Editing a minibinder against a DinB-like protein

The starting design is a 74-residue minibinder that lays its third helix against a DinB-like domain-containing protein from Chloroflexota, with its first helix and a loop also making contact. Every structure and effect described here is a prediction, with no binding measurement behind it.

Target sequence: MSEDTREQLISKLETSQRQLTALLNSVADNQDWQPSPDAWSFRYQAAHLATVEKEAYWDRVTRIAAGENPHFEPYFNTGRDFSQHELGNSLREWAVTRRKIIDFVRSLPQEKITLTGTHDTFGTITVLDVLQGMLDHDREHLGELTQLVADCRTEVQHS

Starting binder sequence: PSPEDFTVEDVMRQQREGKALLAGGATAENSPEETVELARAMLEAARRPSIDVELRRVGRFLAERLLRRVAAAR

Co-folded model of the target and the binder:
């Protein structure tokens, strides 16, 4: 069961990353466009994806698999300054970290798949629960960015 | 655009309150109406694209449980 679930999650994560990458690349020339002053730009979106992967997801999967029984607080980037992060570079960094996570999880022996950590809100989580959270996170961004890209194109055409 | 600016700190304060209500069970001080109002505010915050997705997921998780608790008490 967990082996089938692991490979299914990995396949879905590869797909969601490709979809997000294609979408963000399609608006790279407008990476600083914002739908409103308090909304994220596409630059910020890409930097966020790369940063959460490295600082949260990689950390979570490796520490759970190491048997540390770690405790995690919710992760967030709001208020960080990503103005020096270029969208294309962020997407390349994200791809490197995502590949690293996927390769790490795919190679884990079965006994490490059952190890746990604790999330402040979601409770007891395994490595596979972290992967499911990554997928949910990707899908929320994908739905949101699909609309934002459409809005950006409409606004640019009318300017 | 809300007339009130919400910060990540405001979102986290709402979530701490919701967590405490869920943990408190019968000792919670909020009325059912106040609990529903908090849950609705947390769901509204979870729709803001300026709030990180993980915080939005946390808010929805807590709000759904608060609403289920109130519904079960009827």
């Amino acid at each position: 069961m967990s082996e089938d679930t692991r490979e299914q999650l990995i396949s879905k994560l590869e797909t969601s990353q490709r979809q997000l990458t294609a979408l963000l690349n399609s608006v790279a020339d407008n990476q600083d466009w914002q739908p409103s002053p308090d909304a994220w730009s596409f630059r910020y979106q890409a930097a966020h994806l790369a940063t959460v992967e490295k600082e949260a997801y990689w950390d979570r999967v490796t520490r759970i698999a190491a048997g540390e029984n770690p405790h995690f607080e919710p992760y967030f980037n709001t208020g960080r300054d990503f103005s020096q992060h270029e969208l294309g570079n962020s997407l390349r960094e994200w791809a490197v970290t995502r590949r690293k996570i996927i390769d790490f999880v795919r190679s884990l022996p079965q006994e490490k798949i059952t190890l746990t950590g604790t999330h402040d809100t979601f409770g007891t989580i395994t490595v596979l629960d972290v992967l499911q959270g990554m997928l949910d996170h990707d899908r929320e961004h994908l739905g949101e960015l699909t609309q934002l890209v459409a809005d950006c194109r409409t606004e640019v055409q009318h300017s | 655009p809300s007339p009130e600016d919400f910060t990540v700190e405001d979102v986290m304060r709402q979530q701490r309150e919701g967590k405490a209500l869920l943990a408190g069970g019968a000792t919670a001080e909020n009325s059912p109406e106040e609990t529903v109002e908090l849950a609705r505010a947390m769901l509204e915050a979870a729709r803001r694209p300026s709030i990180d997705v993980e915080l939005r997921r946390v808010g929805r998780f807590l709000a759904e449980r608060l609403l289920r608790r109130v519904a079960a008490a009827r």

On the binder's third helix, V53 rests against the target's H137, E140 and H141, while L55, V58, F61 and L62 cover target loops around P74, F76, T121 and F122. Binder E54 pairs with target R60, and the binder's R56, R57 and R60 pair with the target's E144, D136 and E140, respectively. Just before this helix, binder D52 hydrogen bonds to the target's N77 and T78. From the first helix, V8 and M12 touch target F76, and K19 reaches target D120.

All edits are to the binder, and each design is made from, and compared with, the best design so far.

1. Q: What happens with V53->I and F61->E, both in the third helix?
A: The design is predicted to bind worse and is set aside. I53 keeps valine's contacts with target H137, E140 and H141. E61 still lies against target T121 and F122, and binder R65 gains a hydrogen bond to the T121 backbone. Putting a charge where an aromatic ring covered F122 is a plausible cost, though the bulkier isoleucine could also contribute.

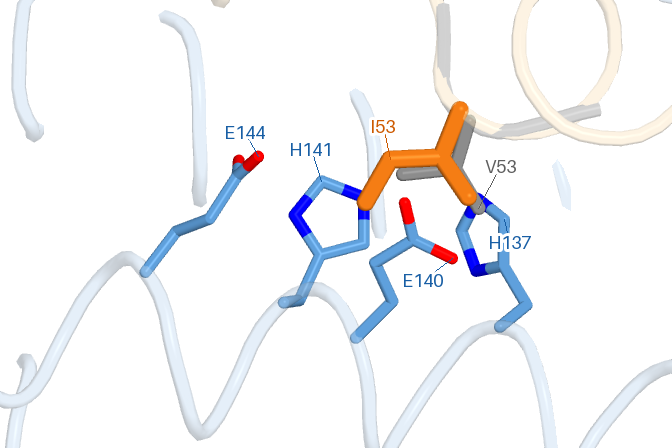
V53->I beside target H137, E140, H141 and E144, with the old side chain gray, the new one orange and target residues blue. Here and below, any dashes link polar atoms that lie close in one sampled model; the text goes by what most predictions agree on, which may be fewer bonds.

2. Q: How does the third helix take E54->I with R56->A?
A: These edits are expected to reduce affinity sharply, and no reliable bound arrangement emerges. Besides its salt bridge to target R60, E54 hydrogen bonds to target H119 and the Y75 backbone. An isoleucine side chain can do none of this, and alanine cannot replace R56's salt bridge to target E144. Either loss could be responsible.

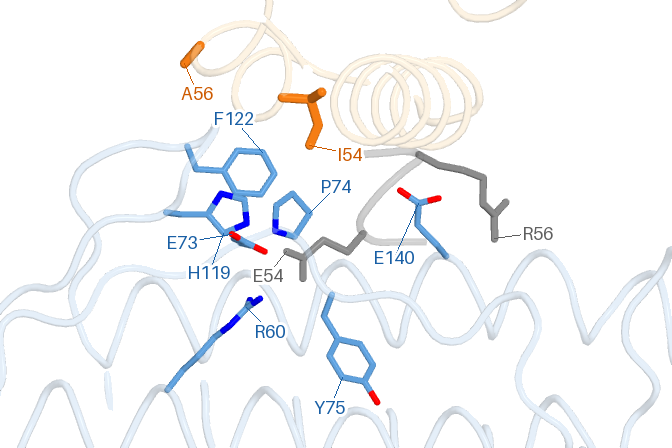
E54->I and R56->A, overlaid on the earlier pose, with target R60, Y75, H119 and E140.

3. Q: What follows from D52->K in the loop and R57->A in the third helix?
A: Predicted binding is far worse, with the binder's position left uncertain. D52 sat against target W40 and F76 and hydrogen bonded to T78 and the N77 backbone. Lysine is longer and oppositely charged, so it probably cannot fill that role. Alanine also gives up R57's salt bridge to target D136 and its reach to F122.

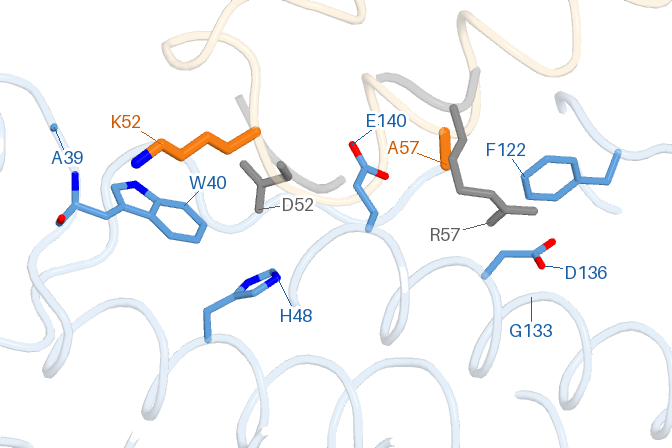
D52->K and R57->A near target W40, H48, F122 and D136.

4. Q: And K19->A in the first helix, with R56->Q in the third?
A: The pair is expected to hurt badly, and the complex cannot be modelled with confidence. K19 donated a hydrogen bond to the backbone of target D120, and R56 paired with target E144. Both edits remove a positive charge facing an acidic residue, which may explain the result.

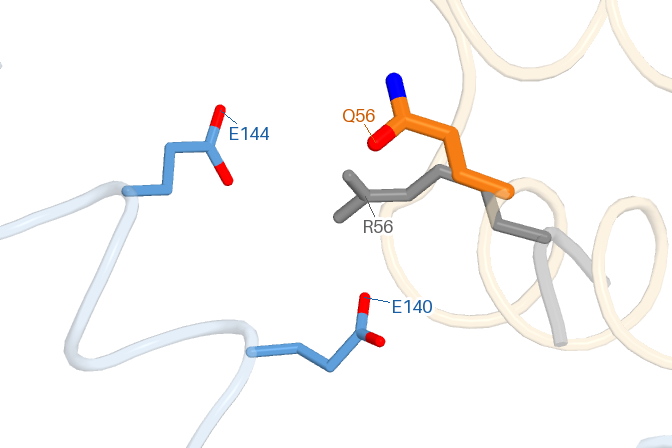
R56->Q with target E140 and E144.

5. Q: What do P49->S in the loop and E54->D in the third helix do?
A: A large drop in affinity is expected, with no dependable pose. P49 only grazed target W40 and E144, but its rigidity may shape the loop. Aspartate keeps E54's charge while being one carbon shorter, so it may fall short of target R60, Y75 and H119.

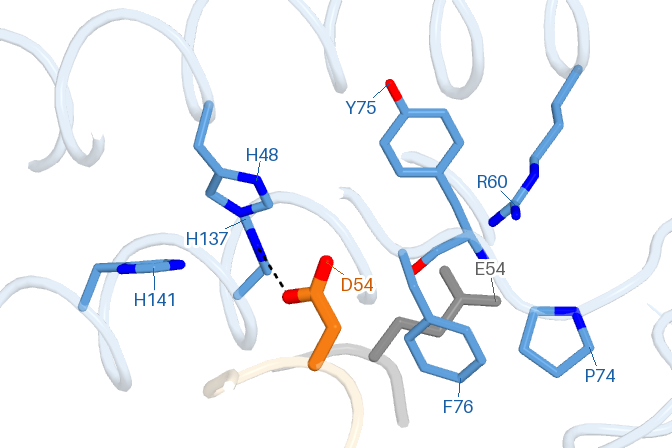
E54->D among target H48, R60, P74 and Y75.

6. Q: How does the design fare with K19->E and P49->F?
A: It is predicted to bind much worse and finds no convincing placement. Glutamate cannot donate lysine's hydrogen bond and brings a negative charge toward target D120. Phenylalanine adds bulk near target W40 and E144 while removing proline's constraint on the loop. The two effects cannot be separated.

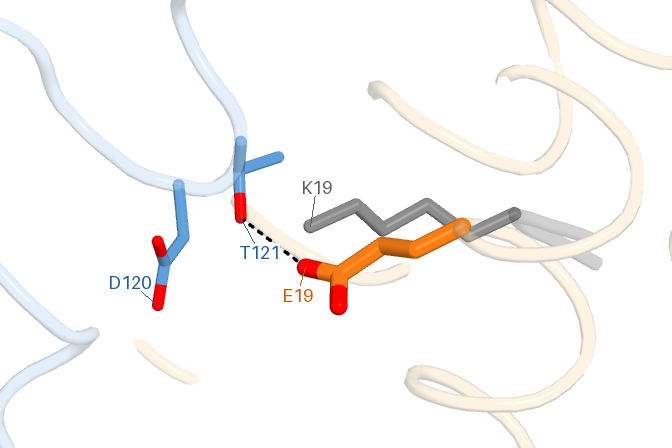
K19->E beside target D120 and T121.

7. Q: What about K19->H together with E54->M?
A: Affinity is expected to fall steeply, and how the binder sits becomes unclear. Histidine is shorter than lysine and mostly neutral, so it may miss target D120. Methionine roughly matches glutamate's length but lacks the carboxylate that engaged target R60 and H119.

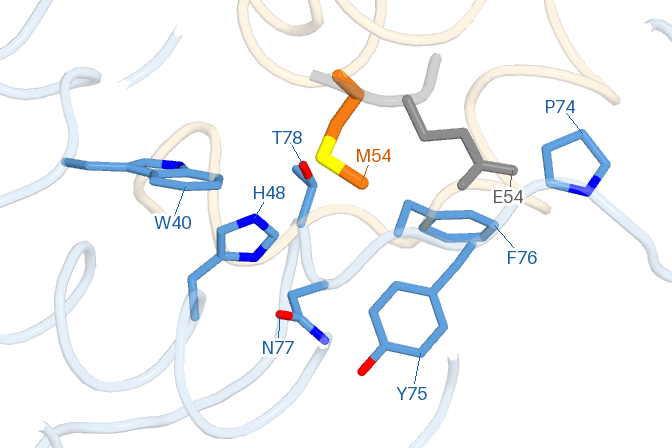
E54->M, superimposed on the earlier pose, near target P74, Y75 and F76.

8. Q: What is the effect of E54->W and F61->H in the third helix?
A: This design is predicted to bind far worse, without a trustworthy pose. Tryptophan puts a large neutral ring system where glutamate fitted among target R60, Y75 and H119. Histidine retains a ring at position 61 but is probably a poorer nonpolar partner for target F122.

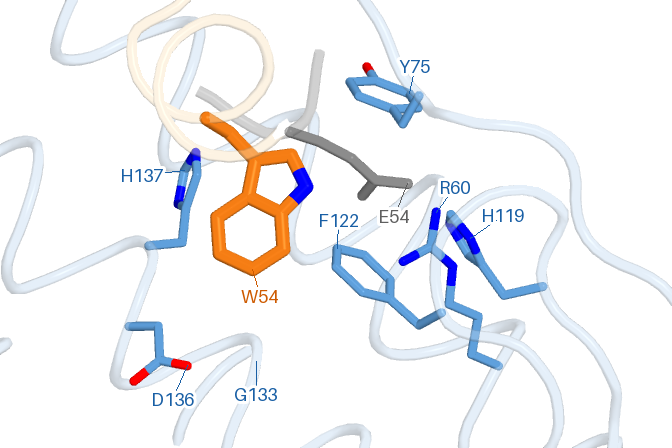
E54->W with target R60, Y75, H119 and F122.

9. Q: How do S50->E in the loop and V53->A in the third helix compare with the best design so far?
A: Together they are expected to hurt. S50 hardly met target D38 and W40, whereas E50 hydrogen bonds to W40 through its own backbone. A53 still touches target H137 and H141 but no longer E140, and binder E54 loses its packing against target Y75. Looser packing may outweigh the new bond, and a negative charge near D38 may add to the cost.

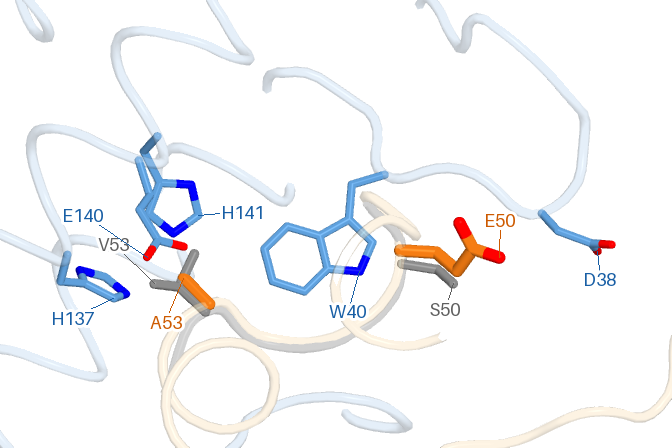
V53->A and S50->E with target D38, W40, H137, E140 and H141.

10. Q: What comes of V8->L and M12->L in the first helix?
A: The edits are expected to enhance affinity, and both are carried forward. The partners are unchanged: L8 lies on target F76 and T78, and L12 on F76. Leucine may fit the aromatic ring more snugly, and it favors a helix more than valine does, but neither edit can be credited alone.

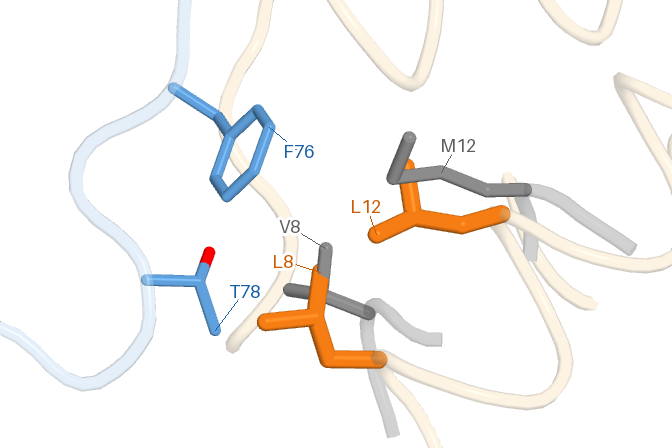
V8->L and M12->L against target F76 and T78.

11. Q: How does the first helix respond to L8->P and K19->P?
A: Binding is predicted to be much worse, and the binder has no well-defined position. L8 covered target F76 and T78, and in the best design so far K19 forms a salt bridge with target D120. Proline lacks both the reach and the charge, and two prolines probably distort the helix as well.

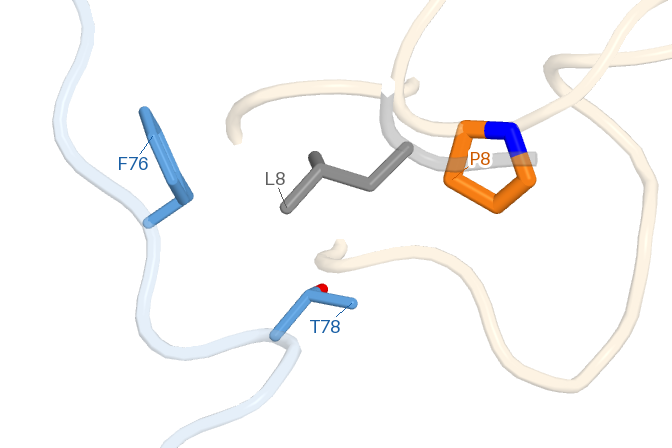
L8->P, laid over the earlier pose, with target F76 and T78.

12. Q: What changes with Q15->N in the first helix and S50->N in the loop?
A: The design is predicted to bind better and becomes the best design so far. Position 15 has no stable target contact before or after. Where serine only brushed the surface, N50 packs against target A39 and W40 and hydrogen bonds to the backbone of D38 and W40. Binder D52 also gains contact with target H48. The better-seated loop is the likelier cause, although S50->N is not tested alone.

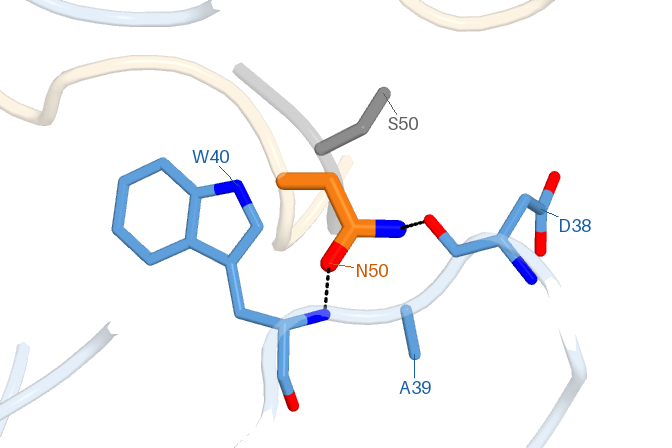
S50->N beside target D38, A39 and W40.

13. Q: What results from E54->Y and L62->Q in the third helix?
A: They are expected to reduce affinity greatly, leaving the pose in doubt. Tyrosine can hydrogen bond, but it is bulky and has no charge to offer target R60. Glutamine makes the side chain that rested on target T121 polar. Like the earlier replacements of E54, this suggests a need for both glutamate's charge and its length.

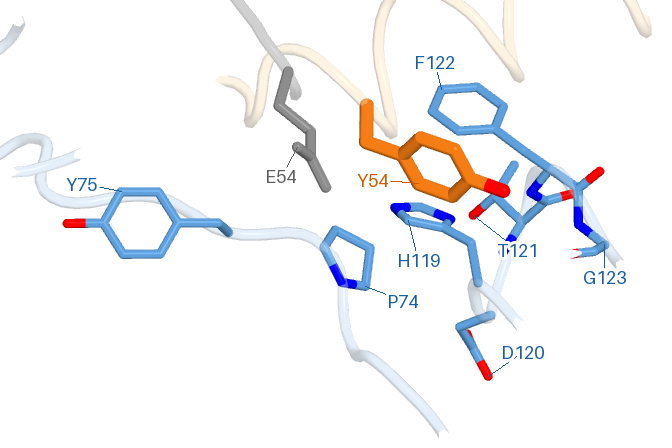
E54->Y, overlaid on the earlier pose, near target P74, Y75, H119 and F122.

14. Q: What about N30->K in a loop and R69->A in the third helix?
A: Predicted affinity is essentially unchanged, and the edits are not kept. Neither position holds a lasting contact with the target in either design, which fits the lack of effect.

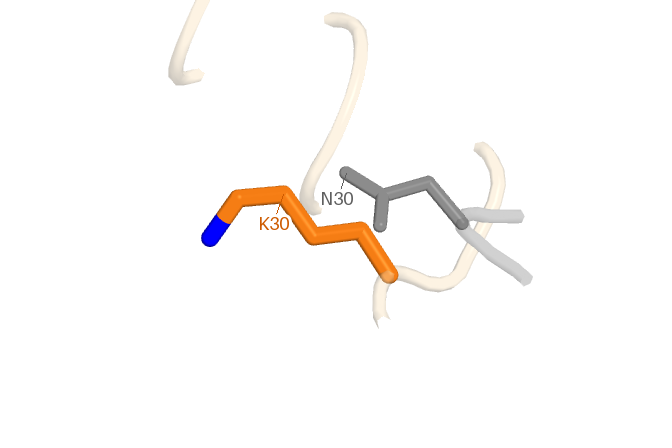
N30->K, with no target residue near enough to be drawn.

15. Q: What happens when the first helix receives L8->F and K19->F?
A: The combination is expected to hurt severely, and no credible docked arrangement is found. Phenylalanine at position 8 may crowd target F76 and T78, where leucine fitted. At position 19 it cannot form the salt bridge to target D120, which might alone account for the outcome.

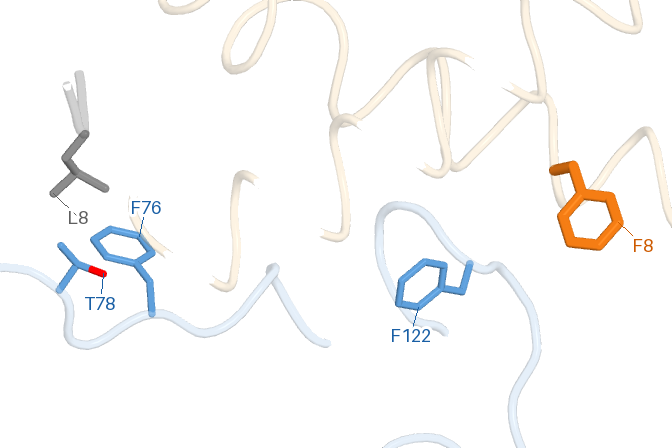
L8->F, superimposed on the earlier pose, with target F76, T78 and F122.

16. Q: How do G18->A in the first helix and E44->V in the second affect the design?
A: They are expected to help, and both are kept. Neither position steadily touches the target before or after, though binder I51 now packs against target T78. The contacts explain little here. Alanine in place of glycine may steady the first helix, but that is an inference.

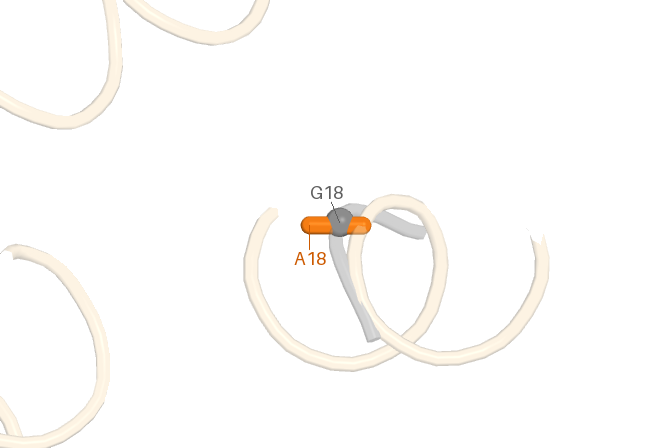
G18->A, with no target residue close enough to show.

The best design overall carries V8->L, M12->L, Q15->N, G18->A, E44->V and S50->N. It is predicted to bind far better than the starting design, and its interface is modelled with confidence.

Final binder sequence: PSPEDFTLEDVLRQNREAKALLAGGATAENSPEETVELARAMLVAARRPNIDVELRRVGRFLAERLLRRVAAAR

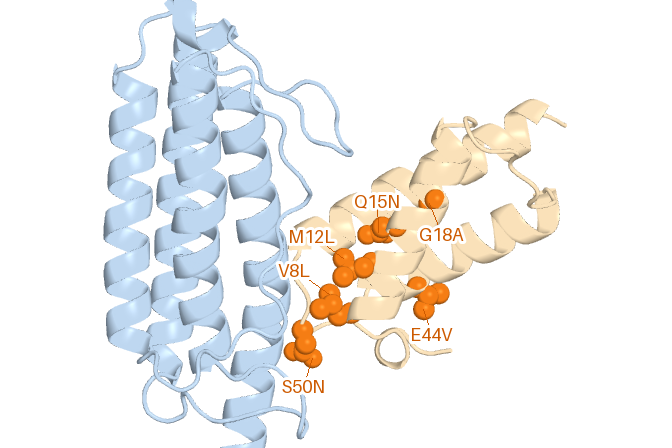
The whole final complex, with the target pale blue, the binder pale orange and side chains that differ from the start as orange spheres.

The predictions favor a binder that meets this target's polar groups precisely and covers its exposed rings. Since edits always come in pairs, the preference at any one position is inferred. Keep glutamate at binder position 54 for target R60, Y75 and H119, and aspartate at 52 for target N77 and T78. Keep lysine at 19 for target D120, and arginines at 56 and 60 for target E140 and E144. Binder R57 is also worth retaining, although in the final design it touches target F122 without its earlier salt bridge.

For packing, the predictions favor leucines at binder positions 8, 12 and 55 around target F76, valine at 53 against target H137 and H141, and V58, F61 and L62 over the target's T121 and F122 loop. Asparagine at 50 suits the target's A39 and W40. They argue against shortening or neutralizing E54, removing the positive charges that face the target's acidic residues, making the packing residues polar, and putting proline into the first helix.